# Shaping a nanobody to an HSF-type DNA-binding domain

The surface this nanobody covers is a patchwork of strands, loops and short stretches of helix, with aromatic side chains in the middle and polar ones around the rim. It belongs to an HSF-type DNA-binding domain-containing protein from Thlaspi arvense.

Target sequence: MVQSFQSGLNSFFVRLYQIVDDPSSDSIVSWSQTNDSFVLWDLGAFRTRILPKSTEFGRNISEFVSELRYQRFKQFGRFEFGRRDFVKSKLLKKKVEMFDAKRQAKKAKAKAKKARKQVENLFQNLQI

Starting nanobody: EVQLVESGGGLVQAGGSLRLSCVASGITLEGYPSAWYRQPPGNERDWVATILDSQTNYADSVKGRFTVSRDNAKNTLYLQMNSLEPEDTATYYCWDQQEDIWGQGTLVTVSS

Residues are numbered sequentially along each chain, without an antibody numbering scheme. All structures here are computed, and the effects on binding are estimates that no experiment has tested.

At the start, the binder's three loops, CDR1 to CDR3, gather around target W41 and F79, while its framework residue W47 rests on target D26 and S27. Each variant makes one replacement in the working design, the best so far, and is compared with it.

## CDR1 and CDR3 at the aromatic patch

The first replacement, P33->S, changes a CDR1 proline that lies against target W41 and F79. Modeling suggests that the binder loses affinity. Serine still touches W41 and hydrogen bonds to its backbone, but both it and binder Y32 lose F79. The new bond probably cannot make up for the fit of the proline ring.

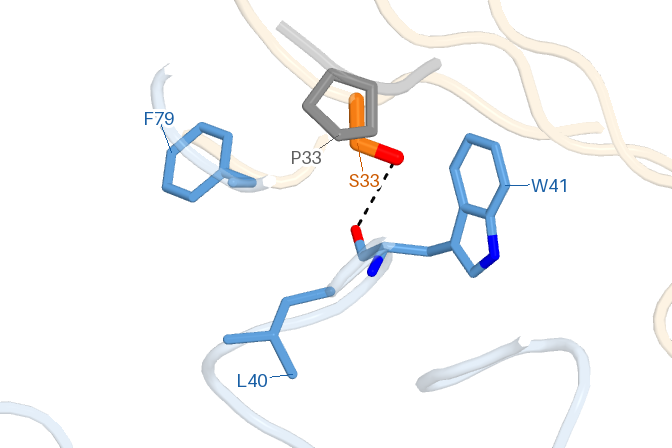
P33->S beside target W41 and F79, with the old side chain in gray, the new one in orange and target residues in blue. Each close-up shows one of several predicted models, with close polar atoms joined by dashes; only those that persist from model to model count as bonds in the text.

In CDR3, Q97 hydrogen bonds to the backbone of target W41 and leans on L43 and F79. Q97->I is predicted to weaken binding greatly. Isoleucine touches D42 and L43, but the hydrogen bond and F79 contact are gone. Nonpolar packing alone seems a poor substitute for the amide.

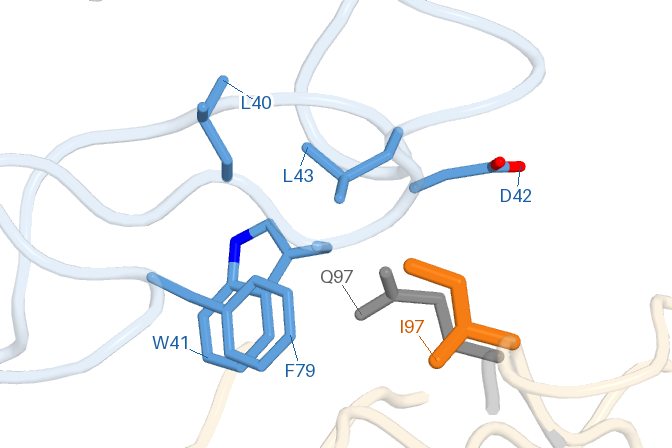
Q97->I among target W41, D42, L43 and F79.

Binder Y32 hydrogen bonds to target R78 and lies against both R78 and F79. When you put Y32->Q into CDR1, predicted affinity falls. Glutamine keeps only F79, and binder Q97 loses its own contact there. The broad tyrosine ring and its hydroxyl are likely what engage the arginine.

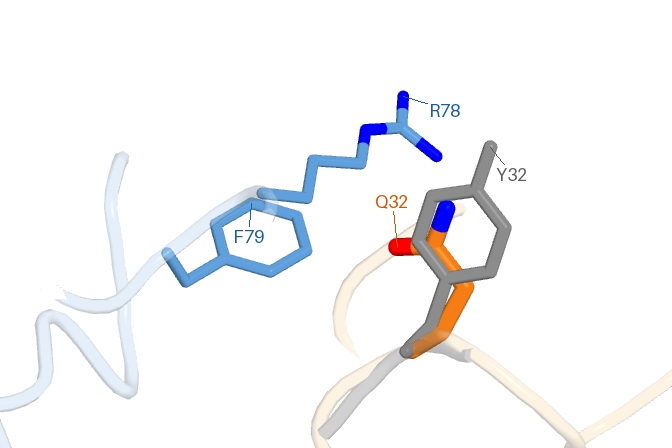
Y32->Q next to target R78 and F79.

Next door, binder G31 only grazes target R78 and F79. With G31->L applied, binding is expected to be sharply reduced. No reliable pose emerges, so there are no new contacts to read. The loop may need glycine's small size or its backbone freedom.

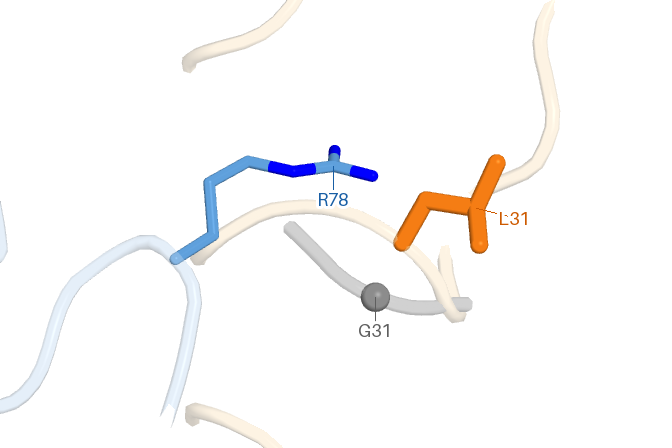
G31->L near target R78, with the variant laid onto the working design's pose.

Q97->D puts a short acid in place of the amide that bonds to the target's W41 backbone. The model suggests that this leaves affinity far lower than before. The binder docks differently, with D97 forming a salt bridge to target R47 and hydrogen bonds to the backbone of I61 and S62. Aspartate probably cannot do glutamine's job at the original site, and attractive contacts elsewhere do not compensate.

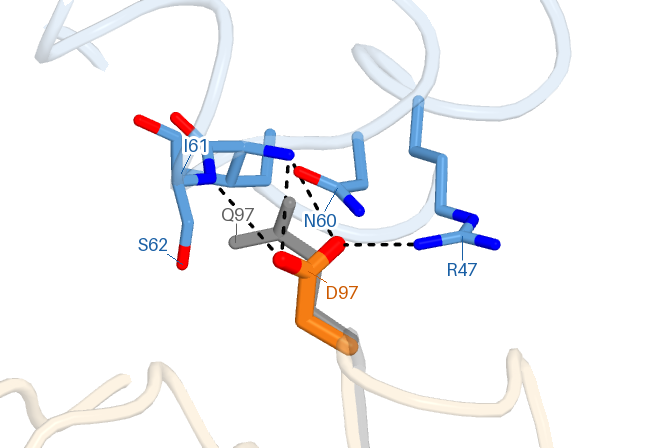
Q97->D near target R47, N60, I61 and S62, with the old binder laid onto the new pose.

Q97->E keeps the length of the glutamine beside target W41, L43 and F79 but adds a charge. It yields a much looser predicted binder, with no trustworthy pose. Glutamate cannot donate a hydrogen bond as the amide can, and nearby target D42 may repel it.

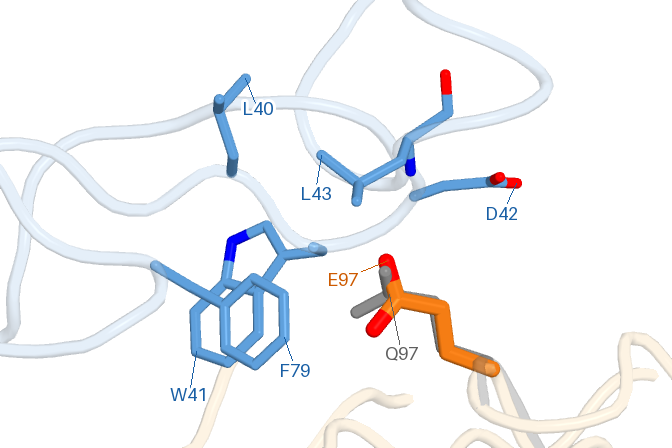
Q97->E near target W41, D42, L43 and F79, with the variant laid onto the working design's pose.

## CDR2 near S30 and Q33

The working design is still the starting sequence. Its N57 hydrogen bonds to target S30 and touches W41. Modeling suggests that N57->S costs affinity. Serine keeps W41 but loses the bond to S30, perhaps because it is too short.

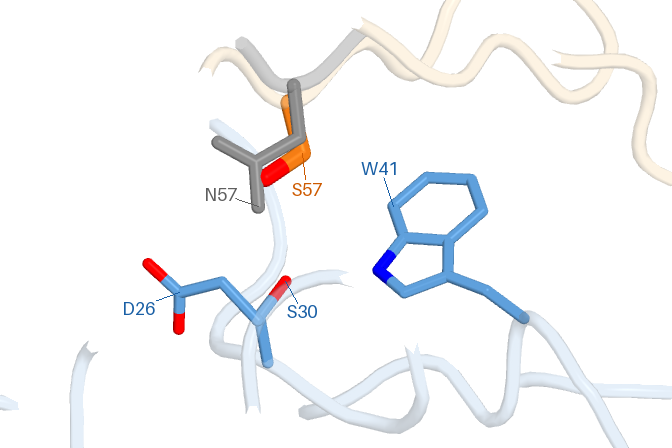
N57->S with target D26, S30 and W41.

N57->T swaps the same S30-binding amide for a branched alcohol. This CDR2 replacement is predicted to weaken binding. Threonine also keeps W41 and misses S30, and binder Q97 slips off F79. Both variants point to the reach of asparagine's amide as the useful feature.

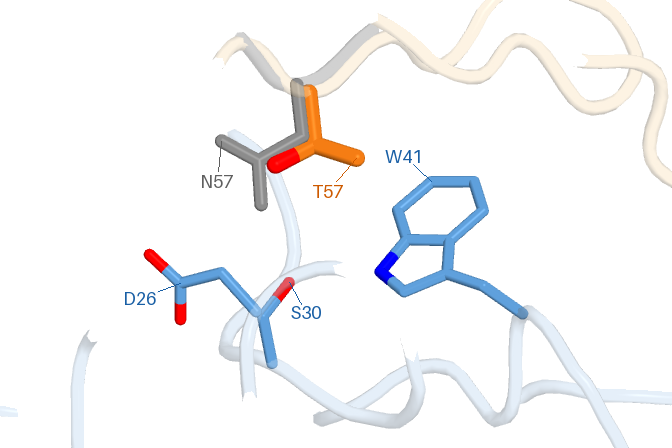
N57->T with target D26, S30 and W41.

Binder S54 sits at the edge of the interface, just brushing target Q33. When you introduce S54->T, predicted affinity roughly holds. Threonine is equally peripheral, so its extra methyl probably has nothing to press against. The working design keeps serine.

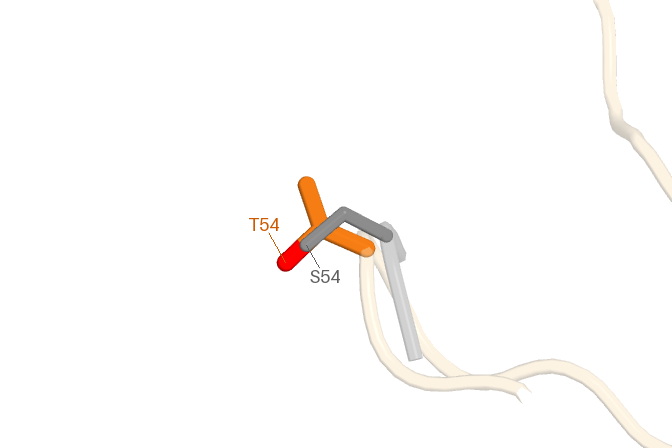
S54->T, with no target residue close enough to be drawn.

## Around F79 and the tip of CDR2

G31->A adds just a methyl to the CDR1 glycine that skims target R78 and F79. With it applied, modeled binding is greatly reduced. Alanine makes little contact itself, yet binder Q97 loses L43 and F79, and binder Q55 loses its hydrogen bond to E80 while gaining contact with W41. As with leucine, a side chain here may disturb the loop and the way the binder sits.

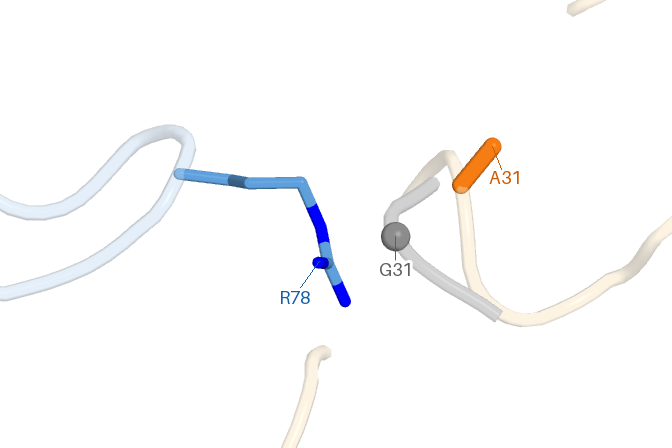
G31->A near target R78, with the old binder laid onto the new pose.

Binder L52 in CDR2 nestles against target W41 and F79. The model suggests that L52->F leaves affinity lower than before. Phenylalanine keeps both partners and adds V39, and the backbone of binder G31 gains a hydrogen bond to R78. These contacts do not explain the loss, though the larger, stiffer ring may fit less comfortably.

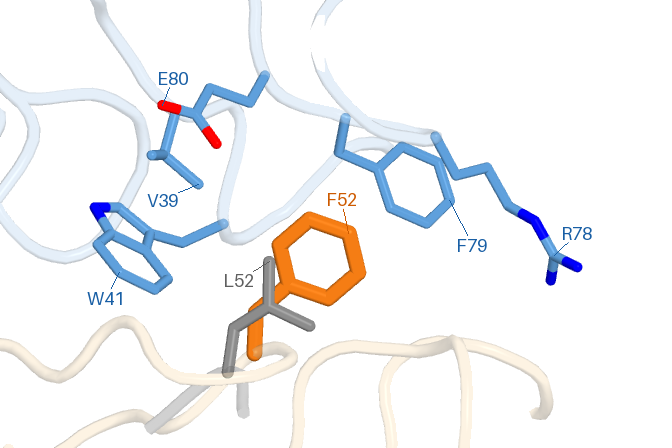
L52->F among target V39, W41, R78, F79 and E80.

S54->D places a charge where serine makes only glancing contact with target Q33. It yields a binder that is expected to be looser. The pose changes, and D54 forms a salt bridge with target K90. The charge may favor a competing, poorer arrangement.

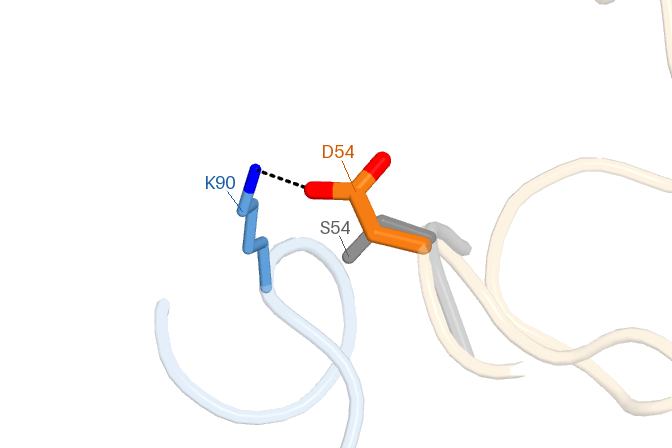
S54->D near target K90, with the old binder laid onto the new pose.

Q97->F puts an aromatic ring where glutamine meets target L43, F79 and the W41 backbone. Modeling suggests a large loss of affinity, and no dependable pose is found. Like the other replacements here, phenylalanine lacks a side-chain hydrogen bond donor, which may be what this spot requires.

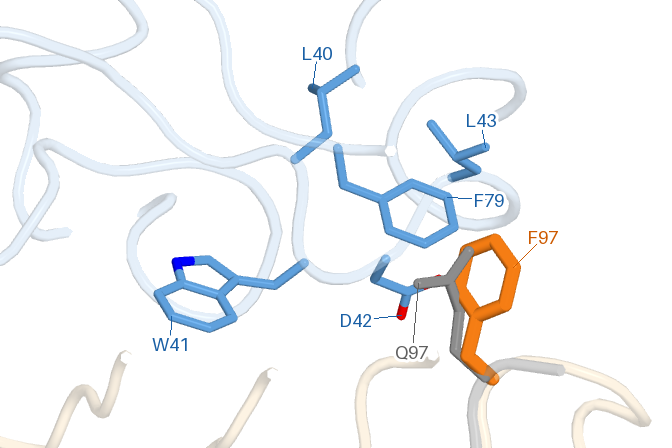
Q97->F with target W41, D42, L43 and F79.

## CDR2 along Q33 and W41

Binder T56 has only slight contact with target Q33 and W41. T56->W in CDR2 is predicted to strengthen binding. Tryptophan lies against Q33, and its backbone hydrogen bonds to that residue. Binder Q55 gains contact with V39 and W41 but gives up its bond to E80, and binder N57 leaves W41. The large ring likely covers surface that threonine left unused. This variant becomes the working design.

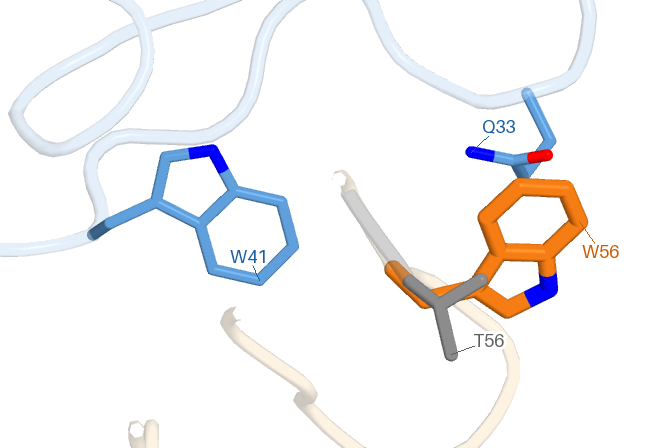
T56->W beside target Q33 and W41.

With W56 in place, S54->N changes the serine on the fringe of target Q33. When you make this replacement, predicted affinity stays about level. Asparagine scarcely reaches Q33 either, suggesting that small neutral polar residues are interchangeable here. Serine stays.

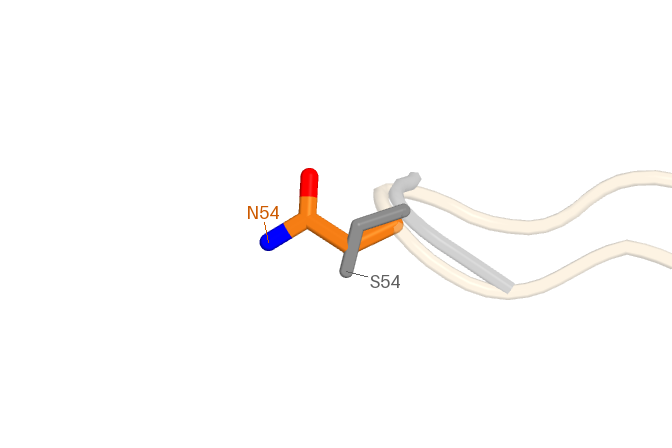
S54->N, with no target residue near enough to be drawn.

Binder T50, at the base of CDR2, rests on target W41. With T50->M applied, binding is expected to be roughly maintained. Methionine keeps W41 and extends to S27, but extra packing at this polar edge apparently adds little. The replacement is not carried forward.

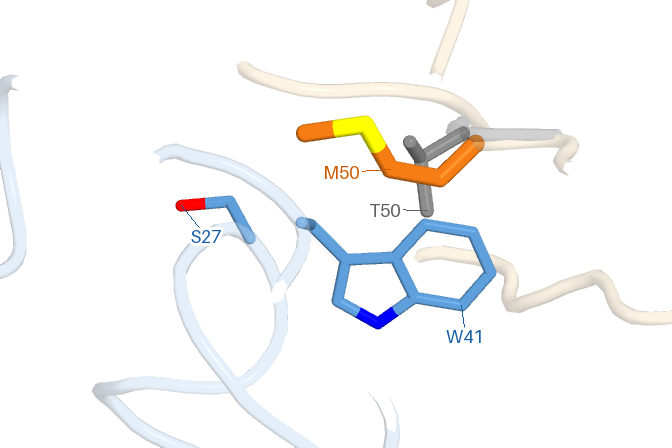
T50->M with target S27 and W41.

## Either side of W41

Back in CDR1, P33->D replaces the proline lying on target W41 and F79. The model suggests that affinity ends up far lower than before, and it offers no convincing pose. Losing the ring and pressing a charge against aromatic side chains are both plausible costs.

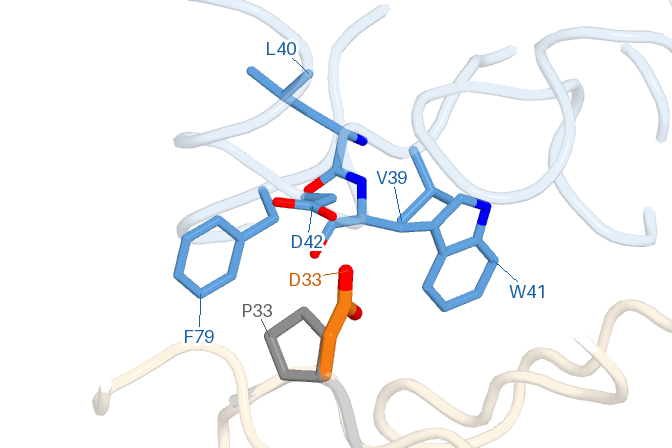
P33->D near target W41, D42 and F79, with the variant laid onto the working design's pose.

P33->I offers the same target pair, W41 and F79, a branched hydrophobic side chain. It yields a much looser predicted binder. Isoleucine touches both, but binder Q97 loses L43. Together with serine and aspartate, this suggests that proline's compact shape or its restraint on the backbone matters beyond simple hydrophobicity.

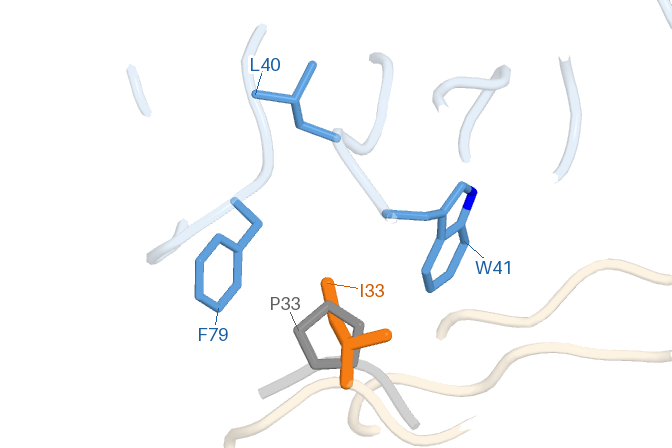
P33->I against target W41 and F79.

T50->N puts an amide in place of the threonine that touches target W41. Modeling suggests that the binder gains affinity. Asparagine keeps W41 and hydrogen bonds to the backbone of target D26. Binder N57 now bonds to that backbone too and regains W41. The amide probably supplies a well-placed polar partner that threonine and methionine do not. This replacement is kept.

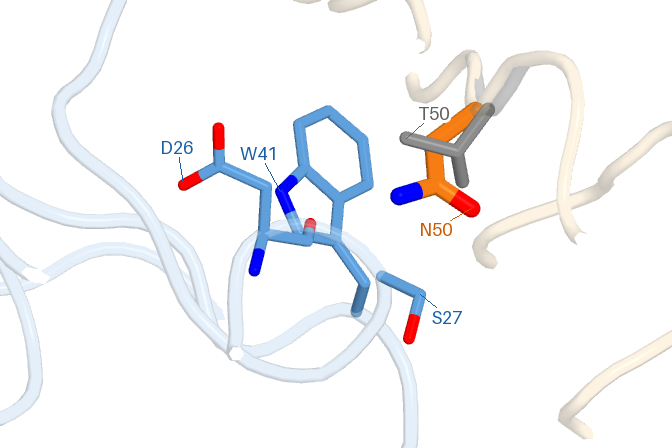
T50->N with target D26, S27 and W41.

## The whole interface

The best design overall carries T56->W and T50->N. It is predicted to bind far better than the starting nanobody, and its interface is modeled with confidence.

Final nanobody: EVQLVESGGGLVQAGGSLRLSCVASGITLEGYPSAWYRQPPGNERDWVANILDSQWNYADSVKGRFTVSRDNAKNTLYLQMNSLEPEDTATYYCWDQQEDIWGQGTLVTVSS

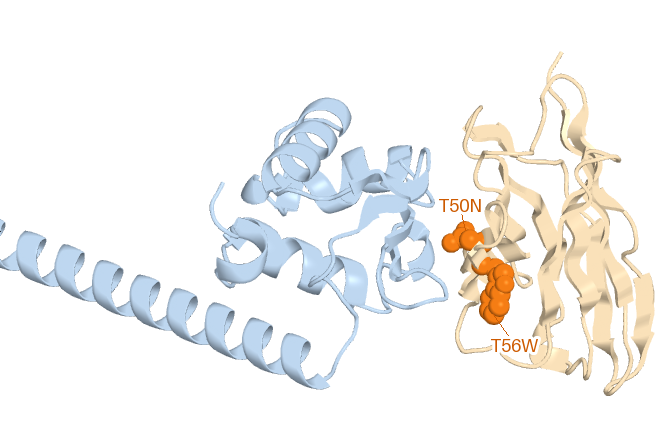
The final complex, with the target in pale blue, the binder in pale orange and side chains that differ from the start as orange spheres.

The predictions favor a binder that surrounds target W41 and F79 with closely fitted side chains: proline at 33, leucine at 52 and a neutral glutamine at 97 that bonds to the W41 backbone. In CDR1 they favor tyrosine at 32 for target R78 and glycine at 31. Along CDR2 they favor asparagines at 50 and 57 for the target's D26 backbone and S30, and a broad tryptophan at 56 against target Q33. Binder W47, Q55 and W95 also contribute contacts but were never varied.

Binder position 54 tolerates small neutral polar residues. The models argue against acids at 33, 54 or 97, a side chain at 31, short alcohols at 57, an aromatic ring at 52, and hydrophobic substitutes for the proline at 33 or the glutamine at 97.